Designing a nanobody against the ATP synthase gamma subunit

A surface that mixes charged side chains with small nonpolar ones poses a double problem: a binder must replace the water around any charge it covers while fitting closely against groups that offer little to grip. This site, made of helices, loops and a short strand, is such a surface. It belongs to the F0F1 ATP synthase gamma subunit from Betaproteobacteria, and the binder is a nanobody. All structures and binding outcomes here are computed predictions rather than measurements.

The target sequence is: MSQRREIEAQLALYDDLSGILGAMRSFALAELHRISRREEAQQEVVRVLAQALQDVAPFQPPPEPALVDVWLLLGSVRGFCGSFNEDVVRAWRAKGGQRQPLIVVGERLAATMPEQASLFPVAGADGGLDAAAAIDRILAAFDAARRNVGQTCGLLACLRDEDGVRWQRLLPLPVKTAPAGAPPLMYEQPLVVAAGVSEHFLFHQLLALVLRSIRIENRQRLMQMENALHHLEQGSDELARRRNRLRQEEIVEEIEVITGMRGGMR

The starting nanobody is: EVQLVESGGGLVQAGGSLGLSCSASGLTVSESWSGWYRQAPGKQREFVARIFTRGLTKYADTVKGRFTISRDNAKNTVYLQMNSLKPEDTAVYYCSSQRLHGLPYWGQGTLVTVSS

Predicted structure:
Amino acid sequence: MSQRREIEAQLALYDDLSGILGAMRSFALAELHRISRREEAQQEVVRVLAQALQDVAPFQPPPEPALVDVWLLLGSVRGFCGSFNEDVVRAWRAKGGQRQPLIVVGERLAATMPEQASLFPVAGADGGLDAAAAIDRILAAFDAARRNVGQTCGLLACLRDEDGVRWQRLLPLPVKTAPAGAPPLMYEQPLVVAAGVSEHFLFHQLLALVLRSIRIENRQRLMQMENALHHLEQGSDELARRRNRLRQEEIVEEIEVITGMRGGMR
Amino acid sequence: EVQLVESGGGLVQAGGSLGLSCSASGLTVSESWSGWYRQAPGKQREFVARIFTRGLTKYADTVKGRFTISRDNAKNTVYLQMNSLKPEDTAVYYCSSQRLHGLPYWGQGTLVTVSS
Repeated sequence: MSQRREIEAQLALYDDLSGILGAMRSFALAELHRISRREEAQQEVVRVLAQALQDVAPFQPPPEPALVDVWLLLGSVRGFCGSFNEDVVRAWRAKGGQRQPLIVVGERLAATMPEQASLFPVAGADGGLDAAAAIDRILAAFDAARRNVGQTCGLLACLRDEDGVRWQRLLPLPVKTAPAGAPPLMYEQPLVVAAGVSEHFLFHQLLALVLRSIRIENRQRLMQMENALHHLEQGSDELARRRNRLRQEEIVEEIEVITGMRGGMR
Repeated sequence: EVQLVESGGGLVQAGGSLGLSCSASGLTVSESWSGWYRQAPGKQREFVARIFTRGLTKYADTVKGRFTISRDNAKNTVYLQMNSLKPEDTAVYYCSSQRLHGLPYWGQGTLVTVSS
């Protein structure tokens, strides 16, 4: 009787946990859909700006080589996303960045990082609506890191992608120009136009990366929640079978008491 | 102007307990990564504990299970409860808070001495 009651309590707990995980799965799925739409749109914006960047390239001085890279690691704000943050930390260690200025996006990534790293923390985006604000925070952190270094800085991003961690150079910008004589003057200020295109390209590249990082985070979270729900379902089935066996044993014992005629016979 | 003021340091016997406080002004601890570091004589400053904006905590392996970091957002104060103190915990303890997008601010330090 008490064994069966204990099993029934465990089944109730598994039901509660399944409900919580189901709600979390629904949230992750909704975020995944929302972010995927925005990421697709953002990829087109980046493509258009990449073309604009190449069109204005003859009006720009050649990019200065970066003397120091600021490293940007994109992590999560929330947990339960498998090895998402740990994969980023592992890639960072493998690349040997312990002495580079470091921008860390997301509290869960920051908690996973070794404490010896020099950090510029950035509040991560909870979802797609927060992503643009996260870019502003990342750019502010980059400006702070540049001032601290006092030298020309590149920007090198690390994010968890579908098949593993990906590294992407954001600065210096990917501009290839053939040497040429002085370009014709435009009717407007060509250096101002080129600077504007460059700033927009950087912003929208960052946004595309942040959106992709959020999408992969939510995909990992969805996978974790589906695995956990599957494990709970198997556990519930096993507990239900044990409860049923105990109930059958109790019925048999009750029948033996009723039919065994102990103590009442002469 | 950001100021962090530590208090609560002192002399304590091995195995004893001591609570440290860090009162902040000029920044909001609930919107910052706050923590405690310590520096023993002749040694480098080392990480002790951190509390993040959403309340997640992290500890150095040498203090895990014995020390607890917490904060009171209404008082804009960060705490470090130190239990089961050992002589190797003797150090100047520094409070640190770091705004997002910025370098950390430091307190003046408070001395903790653990006698054997």

Numbering is sequential along each chain and follows no antibody scheme. Each trial makes substitutions in the reference, the best design so far, which is initially the starting nanobody. CDR1, CDR2 and CDR3 are its variable loops.

Trial 1 is K58R+H101R. Lys58 in CDR2 forms a salt bridge with target Glu115, hydrogen bonds to the backbone of Met113 and touches Ala111, while His101 in CDR3 rests against target Arg137. The pair underperforms in silico and is dropped. The variant cannot be placed reliably on the target, so its contacts are unknown. Arginine may fit the lysine's niche poorly, or repel Arg137 from position 101, but the effects cannot be separated.

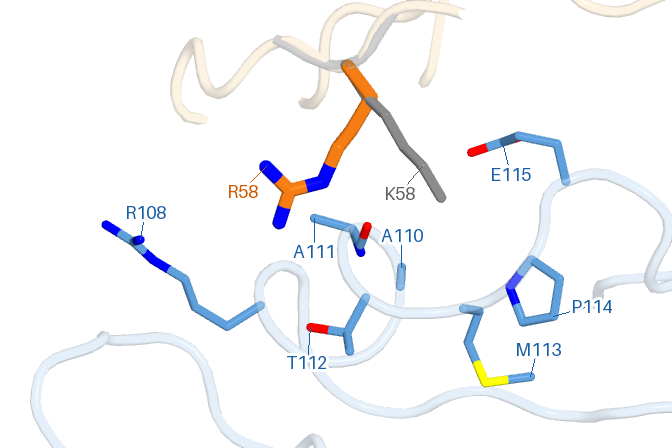
K58R is overlaid on the earlier design's pose near target Ala111, Met113 and Glu115, with the old side chain gray, the new one orange and target residues blue. Each close-up shows one of several predicted models, with close polar atoms joined by dashes; the text counts only contacts that most of the models share.

Trial 2 makes R54D+L56I in CDR2. Arg54 forms a salt bridge with target Asp126, lies against Val77 and Glu107, and hydrogen bonds to Glu107 through its backbone. Leu56 touches target Ala111. This variant underperforms the reference in silico, and no dependable pose emerges. Aspartate would bring negative charge toward acidic neighbors, a plausible penalty, although isoleucine's different branching could also matter.

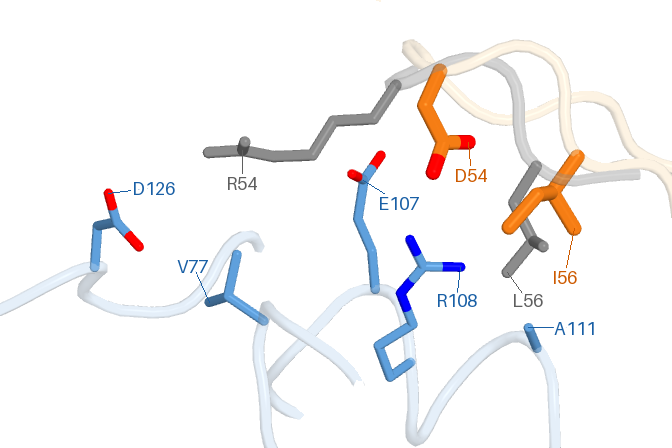
R54D+L56I is shown with target Val77, Glu107, Arg108, Ala111 and Asp126.

In trial 3, L100K replaces a CDR3 leucine that leans on target Ala123. The lysine variant underperforms in silico, with its placement unresolved. Target Arg137 is nearby, so an added positive charge may be unwelcome.

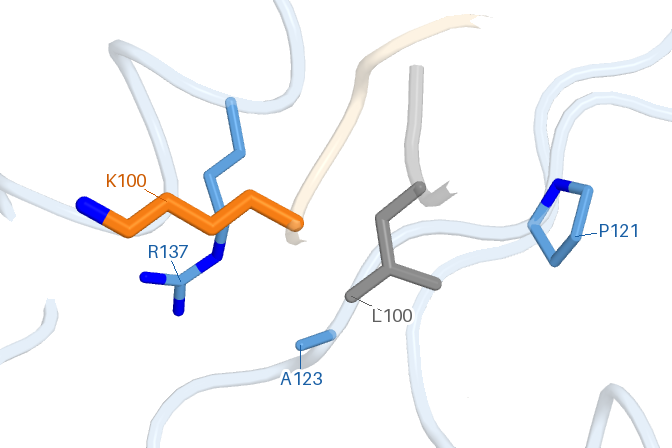
L100K is shown with target Pro121, Ala123 and Arg137.

Trial 4, W33T, changes the CDR1 tryptophan that covers target Ala110 and Pro121. In silico it underperforms, leaving no trustworthy complex to inspect. A broad indole ring can span the gap between a helix residue and a strand residue, and threonine is probably too short to do so.

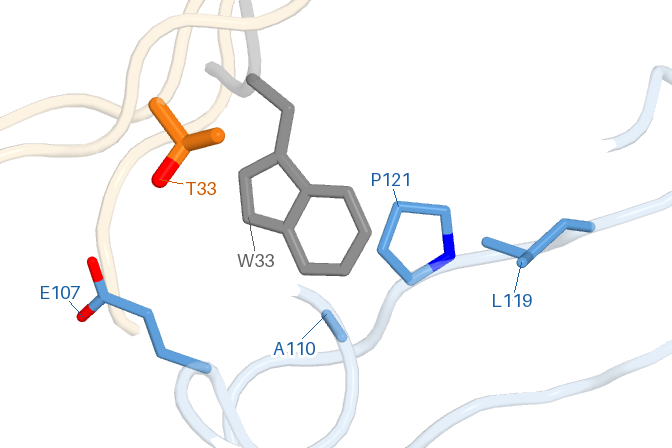
W33T is shown with target Glu107, Ala110, Leu119 and Pro121.

Trial 5 is R54L alone, at the arginine that touches target Val77 and Glu107 and pairs with Asp126. The reference outperforms it in silico, and the variant's pose is uncertain. Leucine could in principle contact valine but cannot form a salt bridge, which suggests that the arginine's charge or reach matters.

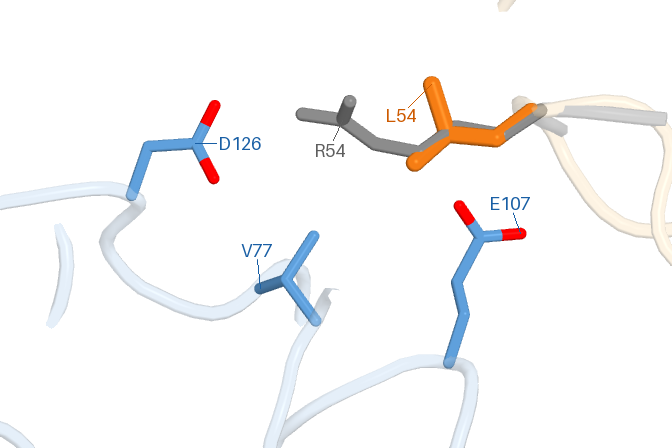
R54L is shown with target Val77, Glu107 and Asp126.

Trial 6, G102L, adds a side chain at a CDR3 glycine that has no consistent contact with the target. It underperforms in silico and yields no clear pose. The contacts do not explain this; leucine may crowd the interface or restrict the loop's shape.

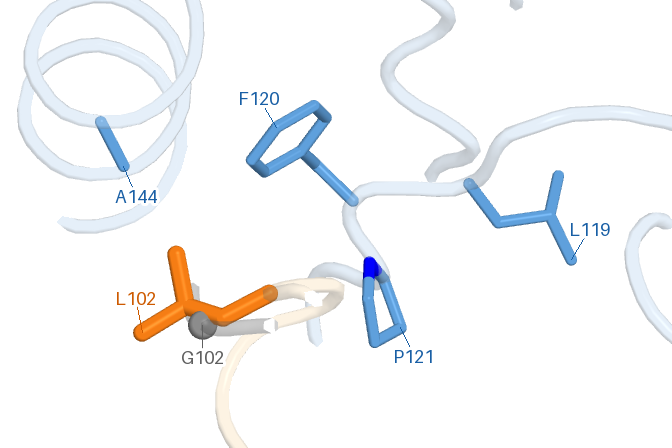
G102L is overlaid on the earlier design's pose near target Leu119, Phe120, Pro121 and Ala144.

Trial 7 is T53R. Thr53 in CDR2 hydrogen bonds to target Glu107 through both backbone and side chain. Arginine here underperforms in silico, without a settled placement. Opposite charges look attractive on paper, but the short hydroxyl group probably meets Glu107 at a distance that a long side chain cannot easily match.

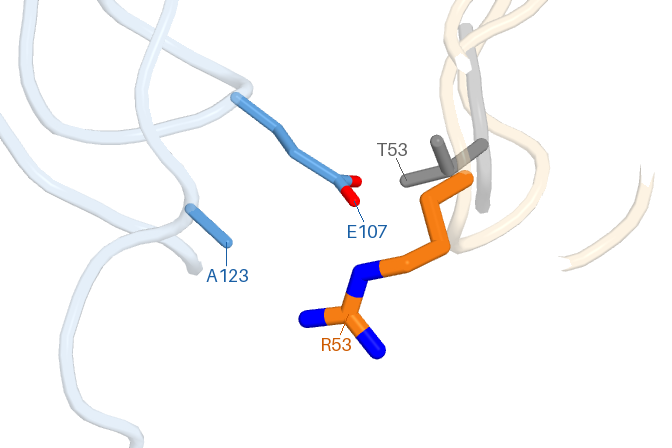
T53R is shown with target Glu107 and Ala123.

Trial 8, R50N+T53I, changes that same threonine along with CDR2 Arg50, which forms a salt bridge with target Glu115. The combination underperforms in silico, and its contacts cannot be read reliably. Asparagine lacks the charge and isoleucine lacks the hydroxyl, so either loss, or both, could be responsible.

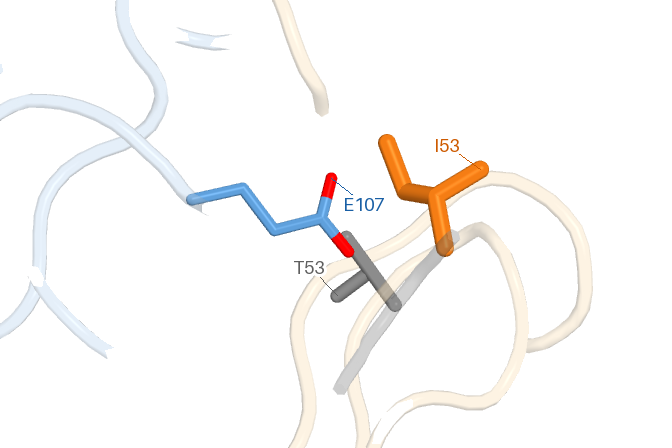
T53I is shown with target Glu107.

Trial 9, L100A, shortens the leucine beside target Ala123. The variant performs on par with the reference in silico, so the starting design stays. Ala100 now touches target Arg137. Leucine's bulk seems dispensable, which suggests that the earlier lysine suffers more from what it adds than from what it removes.

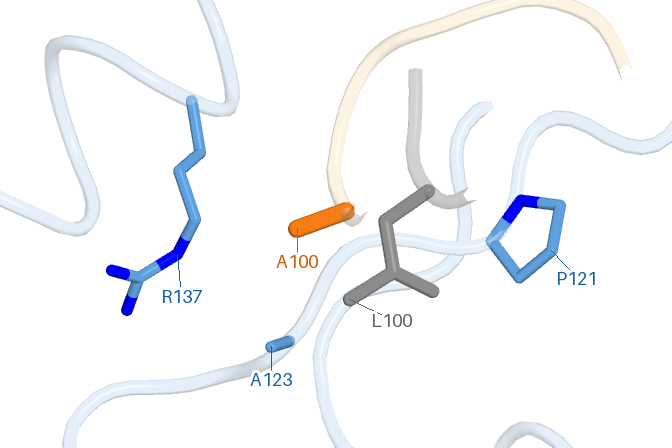
L100A is shown with target Pro121, Ala123 and Arg137.

Trial 10, H101A, removes the histidine ring that rests on target Arg137. It outperforms the reference in silico and is carried forward. Ala101 nestles against target Ala140 and Ala141, and its backbone hydrogen bonds to the backbone of Pro121. Elsewhere, binder Trp33 gains contact with target Leu119, and binder Leu56 with target Arg108. The smaller side chain probably lets the loop sit closer, helping the rest of the nanobody settle as well.

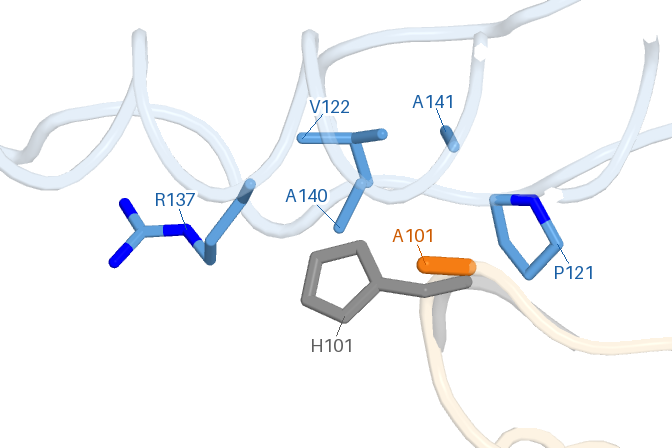
H101A is shown with target Pro121, Val122, Arg137, Ala140 and Ala141.

Trial 11 is R54L+Q98Y. Arg54 still pairs with target Asp126 and contacts Val77 and Glu107, while Gln98 in CDR3 hydrogen bonds to the backbone of target Leu119 and touches Pro121. The variant underperforms by a wide margin in silico, with no credible pose. R54L has already fared poorly alone, and tyrosine may also disrupt the fit along the strand, but Q98Y is not tested separately.

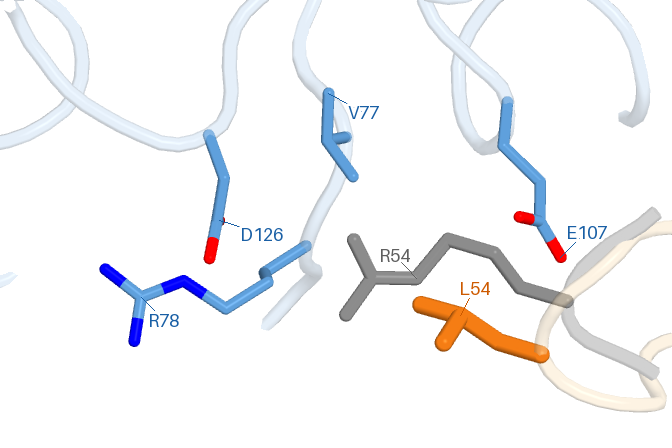
R54L is shown with target Val77, Arg78, Glu107 and Asp126.

Trial 12 makes G102E+L103N in CDR3. In the current reference, Gly102 only grazes target Leu119, Phe120 and Pro121, and Leu103 lies against Phe120 and Asn148. The pair outperforms in silico and joins H101A in the reference. Asn103 keeps the Phe120 contact and hydrogen bonds to Asn148, while Glu102 merely brushes Phe120 and Pro121. Matching one amide with another is a plausible source of the gain, though neither substitution is isolated. The result also shows that position 102 need not be glycine in this setting, perhaps because glutamate can remain comfortably in water.

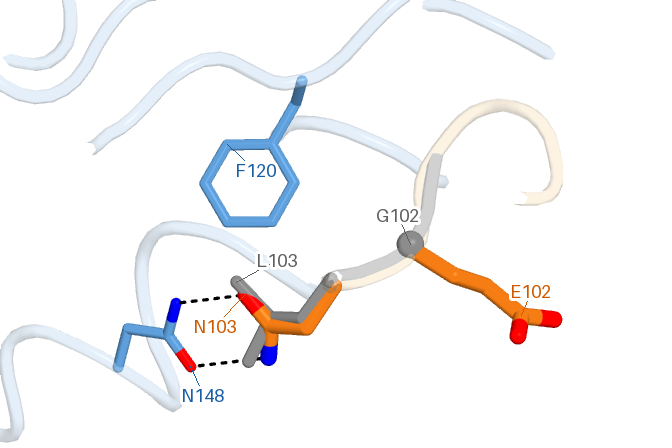
G102E+L103N is shown with target Phe120 and Asn148.

Trial 13, A101I, enlarges the alanine that meets target Ala140 and Ala141 and bonds to the Pro121 backbone. In silico it underperforms severely, and the complex is no longer well defined. With alanine favored over both histidine and isoleucine, the likely constraint is space: a branched side chain could push the loop away and break the backbone hydrogen bond.

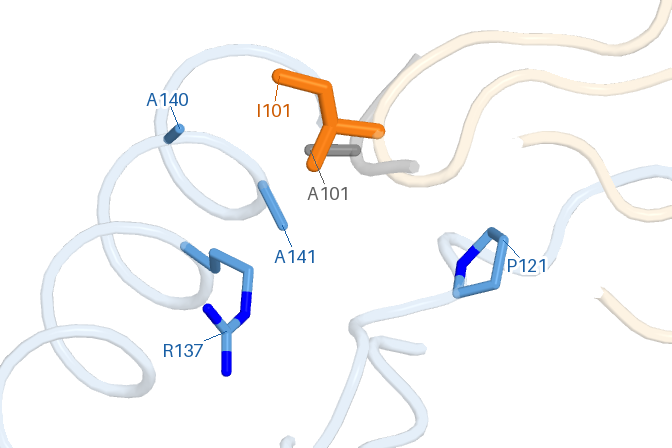
A101I is shown with target Pro121, Arg137, Ala140 and Ala141.

Trial 14 is L100Y, at a leucine that now touches target Pro121 and Ala123. The tyrosine variant outperforms in silico and becomes the reference. Tyr100 retains those contacts and adds target Val122, so its flat ring probably covers more of the strand. Since alanine roughly matches leucine in the earlier background, the benefit may come from ring shape more than bulk alone.

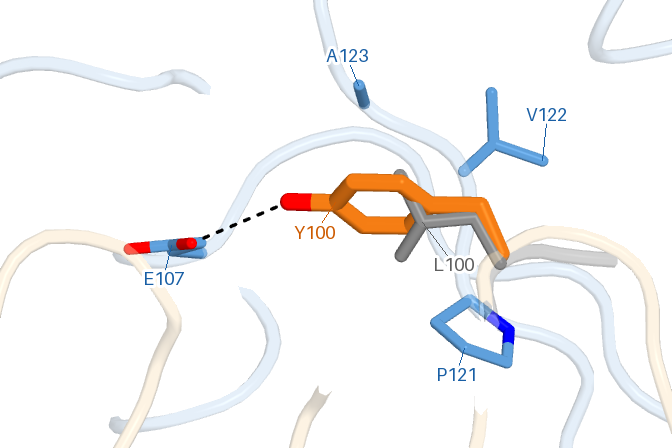
L100Y is shown with target Glu107, Pro121, Val122 and Ala123.

The best design overall carries L100Y+H101A+G102E+L103N, all in CDR3. It far outperforms the starting nanobody in silico, and its interface is predicted with confidence.

Its sequence is: EVQLVESGGGLVQAGGSLGLSCSASGLTVSESWSGWYRQAPGKQREFVARIFTRGLTKYADTVKGRFTISRDNAKNTVYLQMNSLKPEDTAVYYCSSQRYAENPYWGQGTLVTVSS

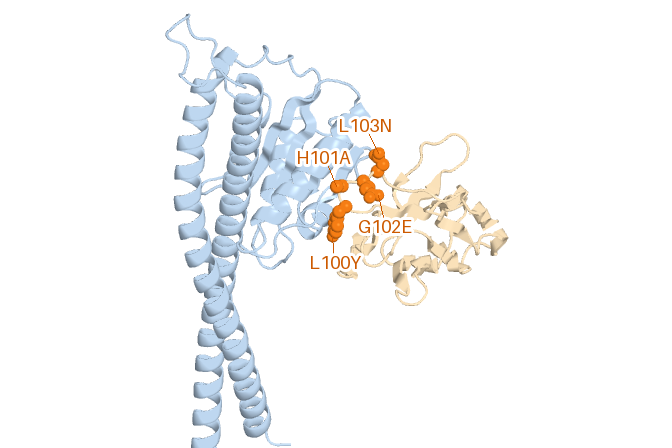
The whole final complex is shown with the target pale blue, the binder pale orange and the side chains that differ from the start as orange spheres.

Against this target's acidic residues, the predictions favor positive charges and hydrogen bond donors of the appropriate length. Binder Arg54 pairs with target Asp126, binder Thr53 bonds to target Glu107, and binder Arg50 and Lys58 converge on target Glu115, supported by framework Tyr37 and Phe47. The binder's aromatic Trp33 and Phe52 cover the surface around target Ala110. Of these positions, only 33, 53 and 54 are tested individually.

Along the target's strand and neighboring helix, the predictions favor a closely fitted CDR3: glutamine retained at 98, a tyrosine ring at 100, a small alanine at 101, and the polar pair Glu102 and Asn103. They disfavor removing the arginine at 54, shrinking Trp33 to threonine, trading away the hydroxyl at 53, and placing lysine at 100, leucine at 102 or a bulky side chain at 101.